# Weighing substitutions in a minibinder against a DUF4157 protein

The starting design was a minibinder of 74 residues, with three helices, a short strand and a long tail.

Starting sequence: SLSALRFFIKLQRAAEEAAEGPPDQAADALEAAIEALANEGDPHAKEMLSRIRRGEIEIKFINIDEFDESEENQ

Its target was a DUF4157 domain-containing protein from Cytophagales, possibly represented here by a single domain.

Target sequence: MKFKGFLLNVSFLWVEGMAFFPFILLRHKSPDRFLLNHERIHLKQQLELGLILFYIWYLTEYLIRLARYRKHYLAYLHISFEKEAYQNQGDLDYLKTRTFWAFWKYL

Computed backbone of the complex, before any changes:
Amino acid sequence: MKFKGFLLNVSFLWVEGMAFFPFILLRHKSPDRFLLNHERIHLKQQLELGLILFYIWYLTEYLIRLARYRKHYLAYLHISFEKEAYQNQGDLDYLKTRTFWAFWKYL
Amino acid sequence: SLSALRFFIKLQRAAEEAAEGPPDQAADALEAAIEALANEGDPHAKEMLSRIRRGEIEIKFINIDEFDESEENQ
């Protein structure tokens, strides 16, 4: 398949999982499959935007949402990248039919 | 830190090169690239290599576009 990456099992990771193209970092060797899928969705987002632009956009959305909701938790939950990942992580075949720039629908 | 960023960029490039090779050798190729960086004196590479040798970091090559049950088992 065209899009390959590396899974790094990092026993001392301070979060359960995170994505930095082309890497998925997971704290546990036998991760929840929906957590893994969540991070795979983030890798596709990063592939489409590039890692730098992804994080600039992520921070920008966070700050806009933080200004609107004035709470970190609500700002995080309303970031389009996170909305896409959380709403679709339960569909293990999601990436097979995911459209280009699908996160845009969650803005 | 700037040194951590430089290491990450080198690691990212090494990963892209490893992914272009045979899939069954990709994880080993990435580890070899990390070892080369450590031998050049990069302290981040030395730390990463040490953690890999201790089992604290394990590298696997995965398919991003298709879910594979082996990816969740180790």

Every structure and outcome below reflects a computational prediction of the interface, and none was measured in a laboratory.

The binder's strand lay alongside a target strand, with backbone hydrogen bonds joining binder E56, E58, K60, I62 and I64 to target S11, N9, L7, G5 and F3, respectively. The first two binder helices covered an aromatic patch around target F6 and F23. In the tail, binder I64, D65 and F67 rested along the target helix bearing R33, R40 and K44. Each candidate was built on the current lead, initially this design, and compared with it.

## 1. N73S

Binder N73, near the tip of the tail, only grazed target S30. With serine in its place, the candidate came out level in the prediction and was not kept. S73 made no lasting contact, which suggests that neither small polar residue contributed much.

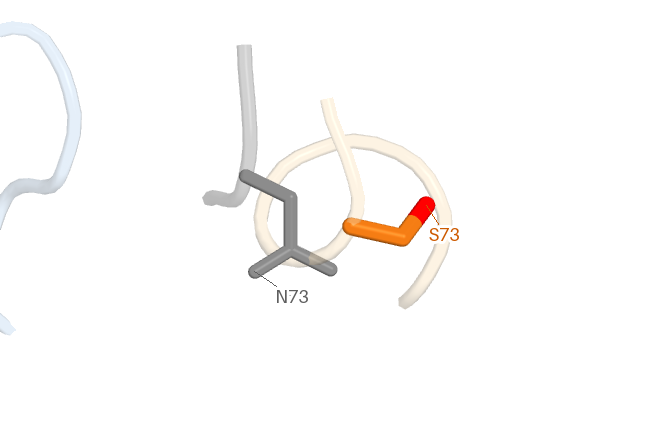
Binder N73S, with no target residue near enough to draw; close-ups show the old side chain in gray, the new one in orange and target residues in blue. In every panel, a dashed line is a polar contact in that particular model; the discussion ignores those that don't recur across predictions.

## 2. E56D and Q74H

Binder E56, in the loop before the strand, hydrogen-bonded to target S11 through its backbone and leaned on F12. Binder Q74 brushed target K29 and S30.

The pair was computed to be neutral, so the starting design remained the current lead. D56 kept the old contacts and added a hydrogen bond to target S11, while H74 found no steady partner. An extra hydrogen bond may bring little when it merely replaces one to water.

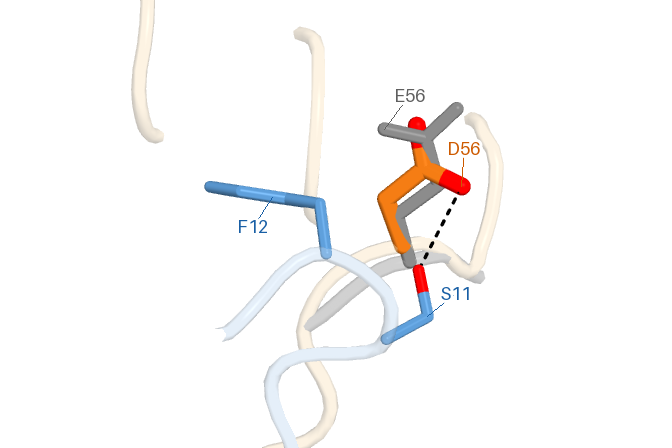
Binder E56D beside target S11 and F12.

## 3. E58G and F61L

Both substitutions fell in the binder's strand. E58 paired with the backbone of target N9 and formed a salt bridge with target K29, while F61 lay against target K4 and F6.

This candidate came out ahead in the prediction and became the current lead. G58 lost the salt bridge but kept the backbone pairing, and L61 touched the same residues as its predecessor. Binder A18 and A19 now reached target F6, and binder I64 reached target F21, although binder I57 and D65 stopped packing against target V10 and F3, respectively. The smaller leucine may have let the first helix settle closer, but neither substitution was tested alone.

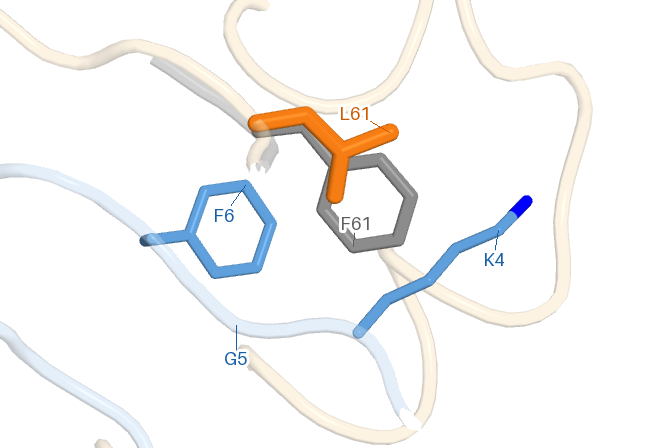
Binder F61L with target K4, G5 and F6.

## 4. Q12Y and A19E

In the binder's first helix, Q12 hydrogen-bonded to the backbone of target F21 and touched P22, while A19 met target F6. Replacing both was computed to be unfavorable, and the current lead stood.

Y12 lay against target F21 and P22 without the hydrogen bond, and E19 contacted target K4 and F6. Farther away, binder I64 lost target F21 and K44, and binder E71 lost a salt bridge to target R40. Either the missing hydrogen bond or the added bulk on the helix could have been responsible.

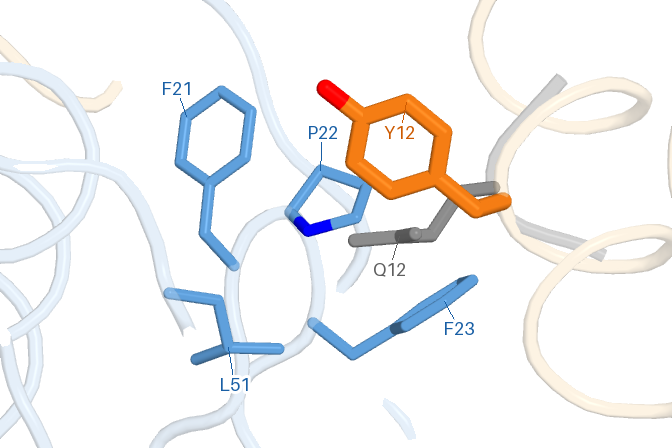
Binder Q12Y among target F21, P22, F23 and L51.

## 5. I62F and E72L

Binder I62, in the strand, paired with target G5 and nestled against G5, F6, L7 and I24. Binder E72, in the tail, rested on target R33.

The prediction put this candidate ahead, and both substitutions were carried forward. F62 preserved the isoleucine's contacts and extended to target L43, while L72 stayed on target R33. Binder E69 gained a salt bridge to that arginine, whereas binder N63 and E71 lost their links to target R40, and binder A19 eased off target F6. Fuller filling of a hydrophobic pocket by phenylalanine is a plausible reason, though L72 may share the credit.

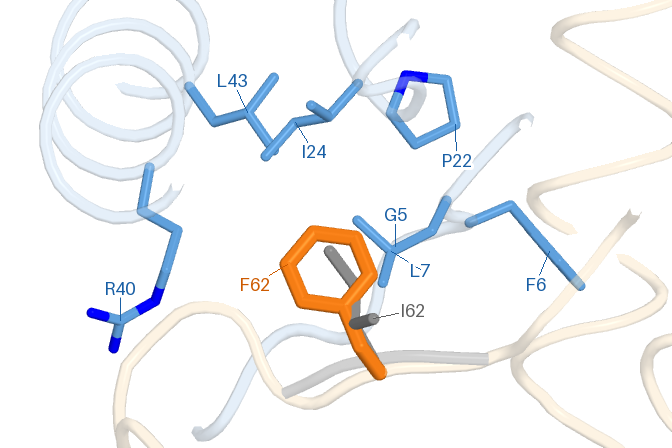
Binder I62F surrounded by target G5, F6, L7, P22, I24, R40 and L43.

## 6. E71L

In the current lead, binder E71 in the tail made only glancing contact with target L7. Leucine there was computed to be favorable, and the candidate took over as the current lead.

L71 settled against target L7 and L36. Binder F67 also reached target N37, and binder Q74 gained hydrogen bonds to target N9 and K29, although binder D65 lost one to target F3. A nonpolar side chain probably suited these target leucines better than a carboxylate did, helping to hold the tail down.

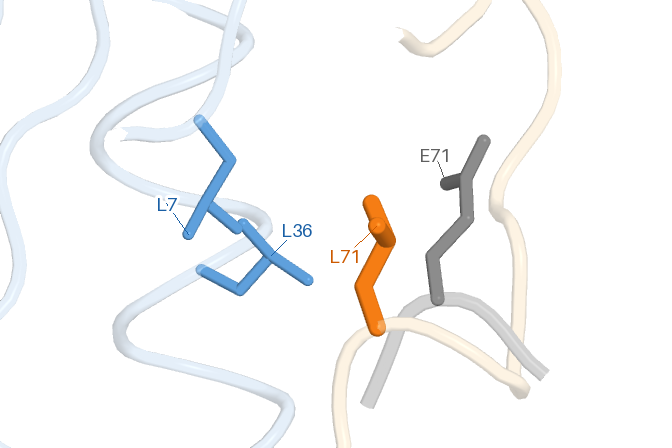
Binder E71L next to target L7 and L36.

## 7. F62W and E66D

Binder F62 occupied the pocket lined by target G5, F6, L7, I24 and L43, and binder E66, in the tail, formed a salt bridge with target K2. The candidate came out far behind in the prediction and was dropped.

W62 kept its backbone pairing but lost target L7 and L43, touching R40 instead. D66 retained the salt bridge. The contacts pointed to a poor fit for the larger indole ring, although this pair alone could not settle the cause.

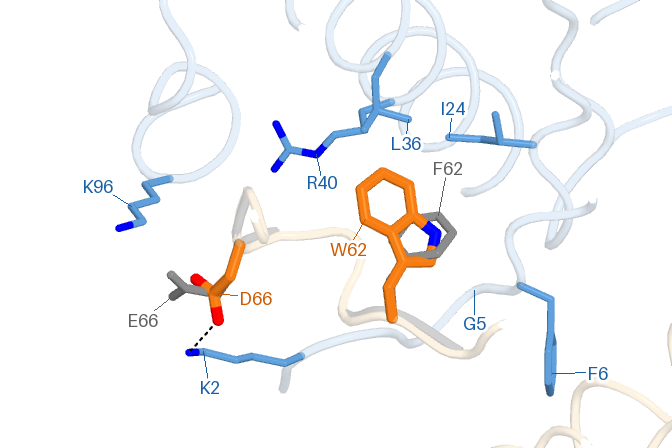
Binder F62W and E66D with target K2, G5, F6, I24, L36, R40 and K96.

## 8. E66D

Here the only substitution shortened binder E66, the partner of target K2. The prediction was essentially unchanged, and the current lead stayed. D66 still made the salt bridge, so either acid appeared to serve. By implication, tryptophan was the likely source of the previous candidate's large setback.

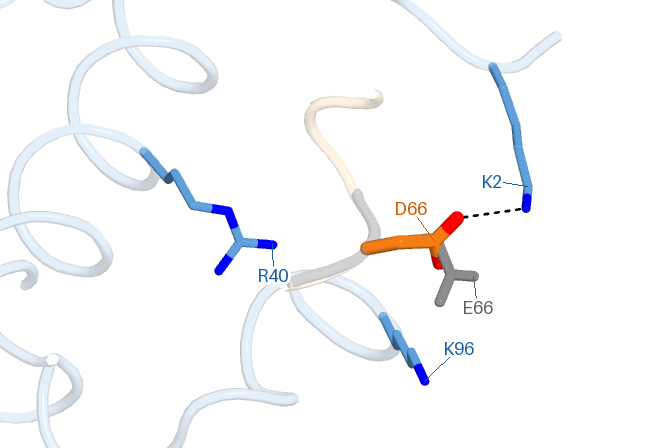
Binder E66D near target K2, R40 and K96.

## 9. D65W and L71V

In the tail, binder D65 made a salt bridge with target K44 and a backbone hydrogen bond to target R40. Binder L71 covered target L7 and L36.

Together the substitutions were computed to be unfavorable, and neither was kept. W65 traded the salt bridge for contact with target F3, F21, K44, L47 and L95, while V71 scarcely reached the target leucines. Binder Q74 lost its hydrogen bonds, and binder I64 lost target K44. The shorter valine may have loosened the tail, and the lost charge may also have mattered. Broad new contact did not ensure a better result.

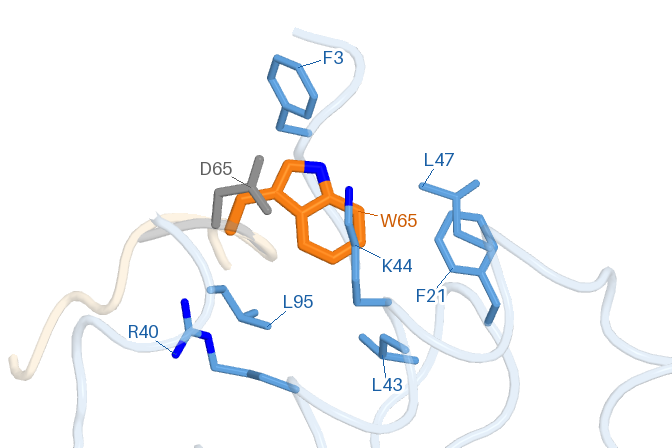
Binder D65W among target F3, F21, R40, L43, K44, L47 and L95.

## 10. E56W and K60F

Binder E56 bonded through its backbone to target S11 and touched F12, while binder K60, in the strand, paired with target L7. With aromatic residues at both sites, the candidate came out neither ahead nor behind and was set aside.

W56 reproduced the old contacts and F60 added packing against target L7, but binder Q74 lost its hydrogen bond to target N9. These positions seemed to work mainly through their backbones, which would explain their tolerance.

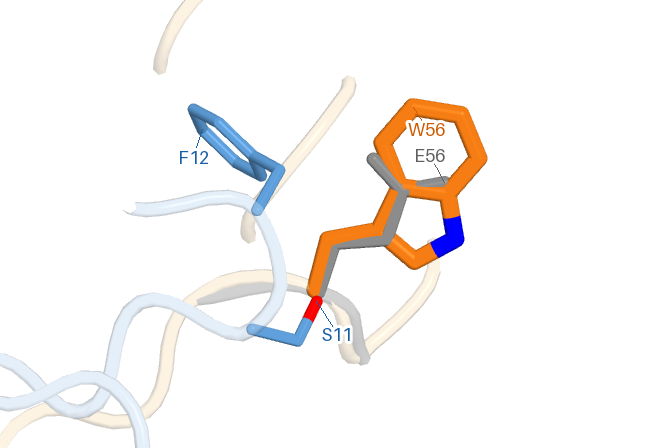
Binder E56W beside target S11 and F12.

## 11. L30M

Binder L30, in the second helix, touched target F6. Methionine made no appreciable difference to the prediction, so leucine stayed. M30 reached target F23 as well as F6, and binder N63 gained contact with target K4. Both hydrophobic side chains apparently covered the aromatic patch well enough.

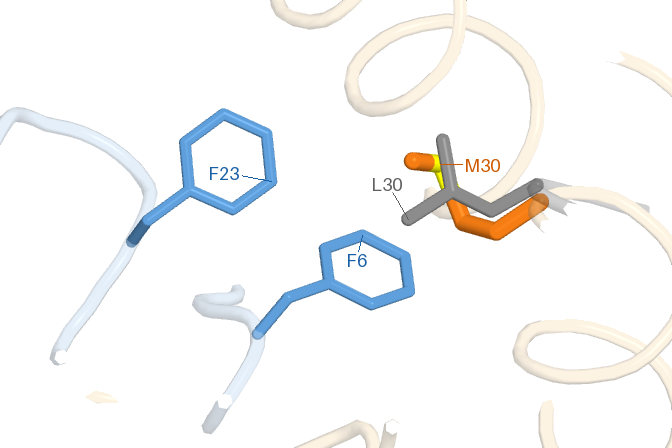
Binder L30M with target F6 and F23.

## 12. A27G

Also in the second helix, binder A27 lay at the fringe of target F6. Removing its methyl group was computed to be neutral, and the current lead was retained. G27 remained just as marginal, suggesting that the methyl had done little at the interface.

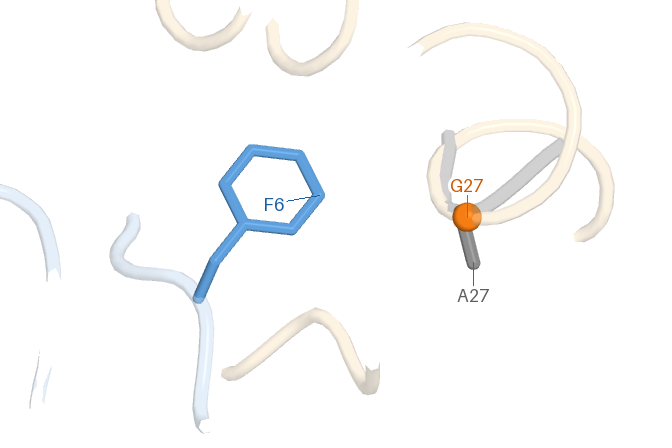
Binder A27G near target F6.

## 13. A15W and L30I

Binder A15, in the first helix, sat against target F6 and F23, and binder L30 met target F6 from the second helix. This candidate fell far behind in the prediction and was discarded.

W15 touched target F6, F21 and P22 but not F23, while I30 kept target F6. Binder F8 also lost target F23, and binder E56 lost target F12 and a hydrogen bond to S11. A bulky ring in alanine's space may have shifted the binder, though the pair left the role of I30 open.

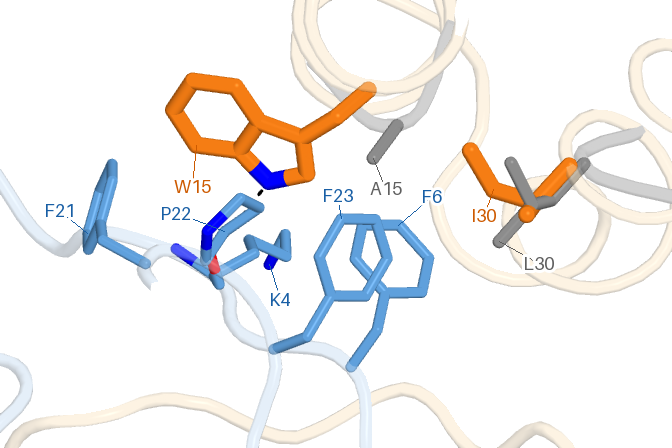
Binder A15W and L30I with target K4, F6, F21, P22 and F23.

## 14. K60M and F62T

In the strand, binder K60 offered backbone pairing to target L7, while binder F62 reached across the pocket to target I24 and L43. The pair of substitutions was computed to be unfavorable, leaving the current lead in place.

Both new residues kept their backbone hydrogen bonds, but T62 lost all of the phenylalanine's packing. Since position 60 had tolerated another hydrophobic residue, the likelier cause was a pocket left unfilled by small, polar threonine.

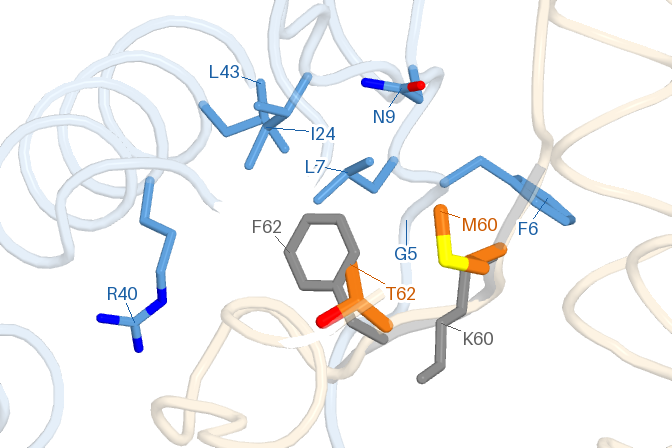
Binder K60M and F62T with target G5, F6, L7, N9, I24, R40 and L43.

## 15. A15W

This candidate changed only binder A15, the helix residue against target F6 and F23. It was computed to be strongly unfavorable and was not kept.

W15 contacted target K4, F6, F21 and P22, and again both it and binder F8 lost target F23. Tryptophan was therefore enough to cause a large setback without L30I, probably by wedging the first helix away from F23.

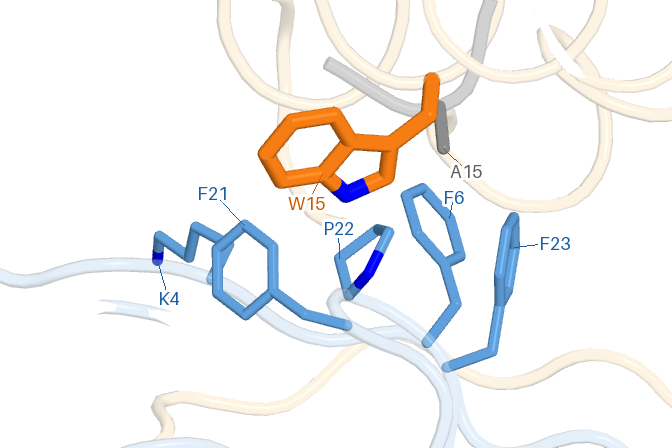
Binder A15W among target K4, F6, F21, P22 and F23.

## 16. A19R and Q74R

Binder A19, in the first helix, only skimmed target K4 and F6. At the tail's tip, binder Q74 hydrogen-bonded to target N9 and lay against target K29, pairing with its backbone.

The arginines came out behind in the prediction, and the current lead held. R19 hydrogen-bonded to the backbone of target K4 and touched K4, F6 and P22, but R74 merely brushed target S30. Releasing the tail may have outweighed the gains. Alternatively, long side chains may fit poorly at position 19, as the candidate with A19E also hinted.

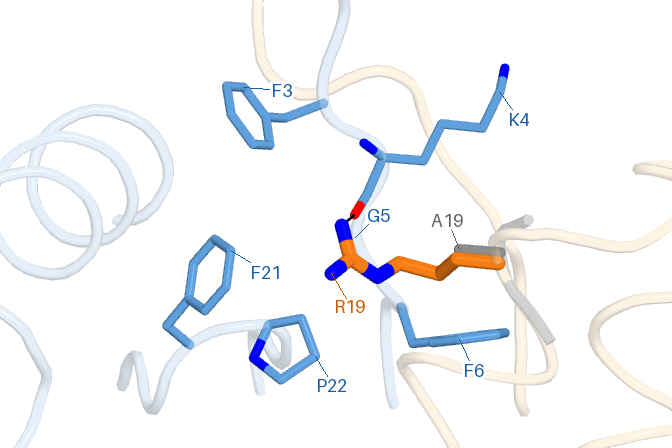
Binder A19R beside target F3, K4, G5, F6, F21 and P22.

## 17. A18Q and I59G

Binder A18, in the first helix, touched target F6, and binder I59, in the strand, lay against target F6 and L8. The prediction placed this candidate far behind, and it was dropped.

Q18 made no stable contact, and G59 hardly met target L7 and L8. Binder F8 lost target L51, while binder Q12 gained target P22. Glycine probably left a hydrophobic gap and a more flexible strand, although glutamine may have added to the cost.

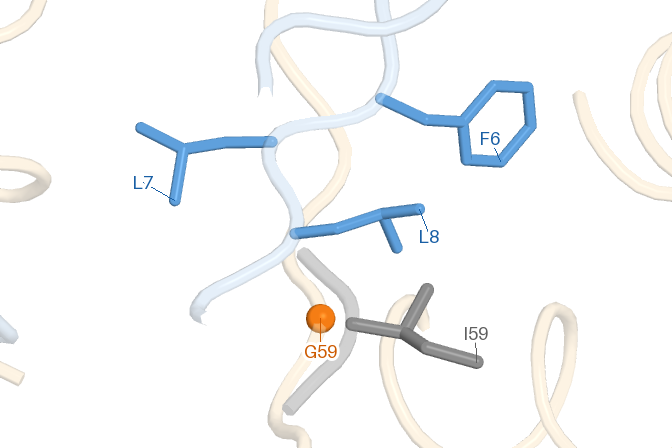
Binder I59G with target F6, L7 and L8.

## The resulting design

The best design overall was candidate 6, which carried E58G, F61L, I62F, E71L and L72 from the E72L substitution. It came out far ahead of the starting design, and its interface was predicted with confidence.

Final sequence: SLSALRFFIKLQRAAEEAAEGPPDQAADALEAAIEALANEGDPHAKEMLSRIRRGEIGIKLFNIDEFDESLLNQ

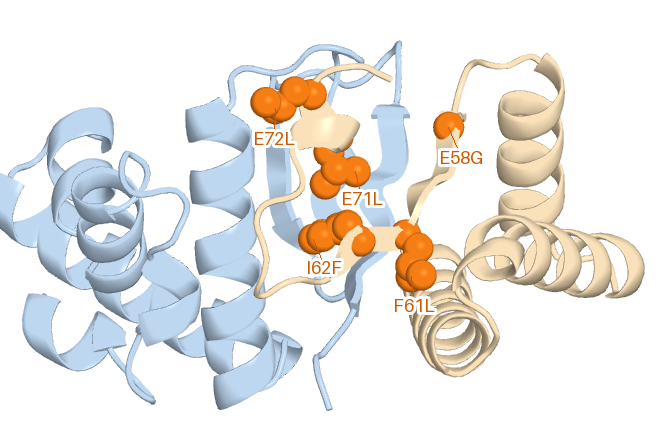
The whole final complex, with the target in pale blue, the binder in pale orange and side chains that differ from the start as orange spheres.

## What this target wants from a binder

The predictions favored a binder whose backbone paired with the target from F3 to S11, supported by well-sized hydrophobic side chains at binder I59, L61, F62 and I64. At position 62, phenylalanine appeared to fit best, with threonine too small and tryptophan too large, though each came with another substitution. Binder positions 56 and 60 tolerated varied side chains, and the salt bridge from position 58 appeared dispensable.

Over target F6 and F23, the predictions favored a small residue at binder position 15, with F8 in contact nearby and leucine or methionine at 30. In the tail, they favored leucine at 71 against target L7 and L36, and accepted either acid at 66 opposite target K2. The best design also retained the polar contacts of binder Q12, D65 and Q74, although their separate worth was not established.

The clearest thing to avoid was tryptophan at binder position 15 or 62. Paired substitutions also cautioned against glycine at 59, valine at 71 and long side chains at 18 or 19. Throughout, added contacts tended to bring no predicted benefit when they came at the expense of existing ones.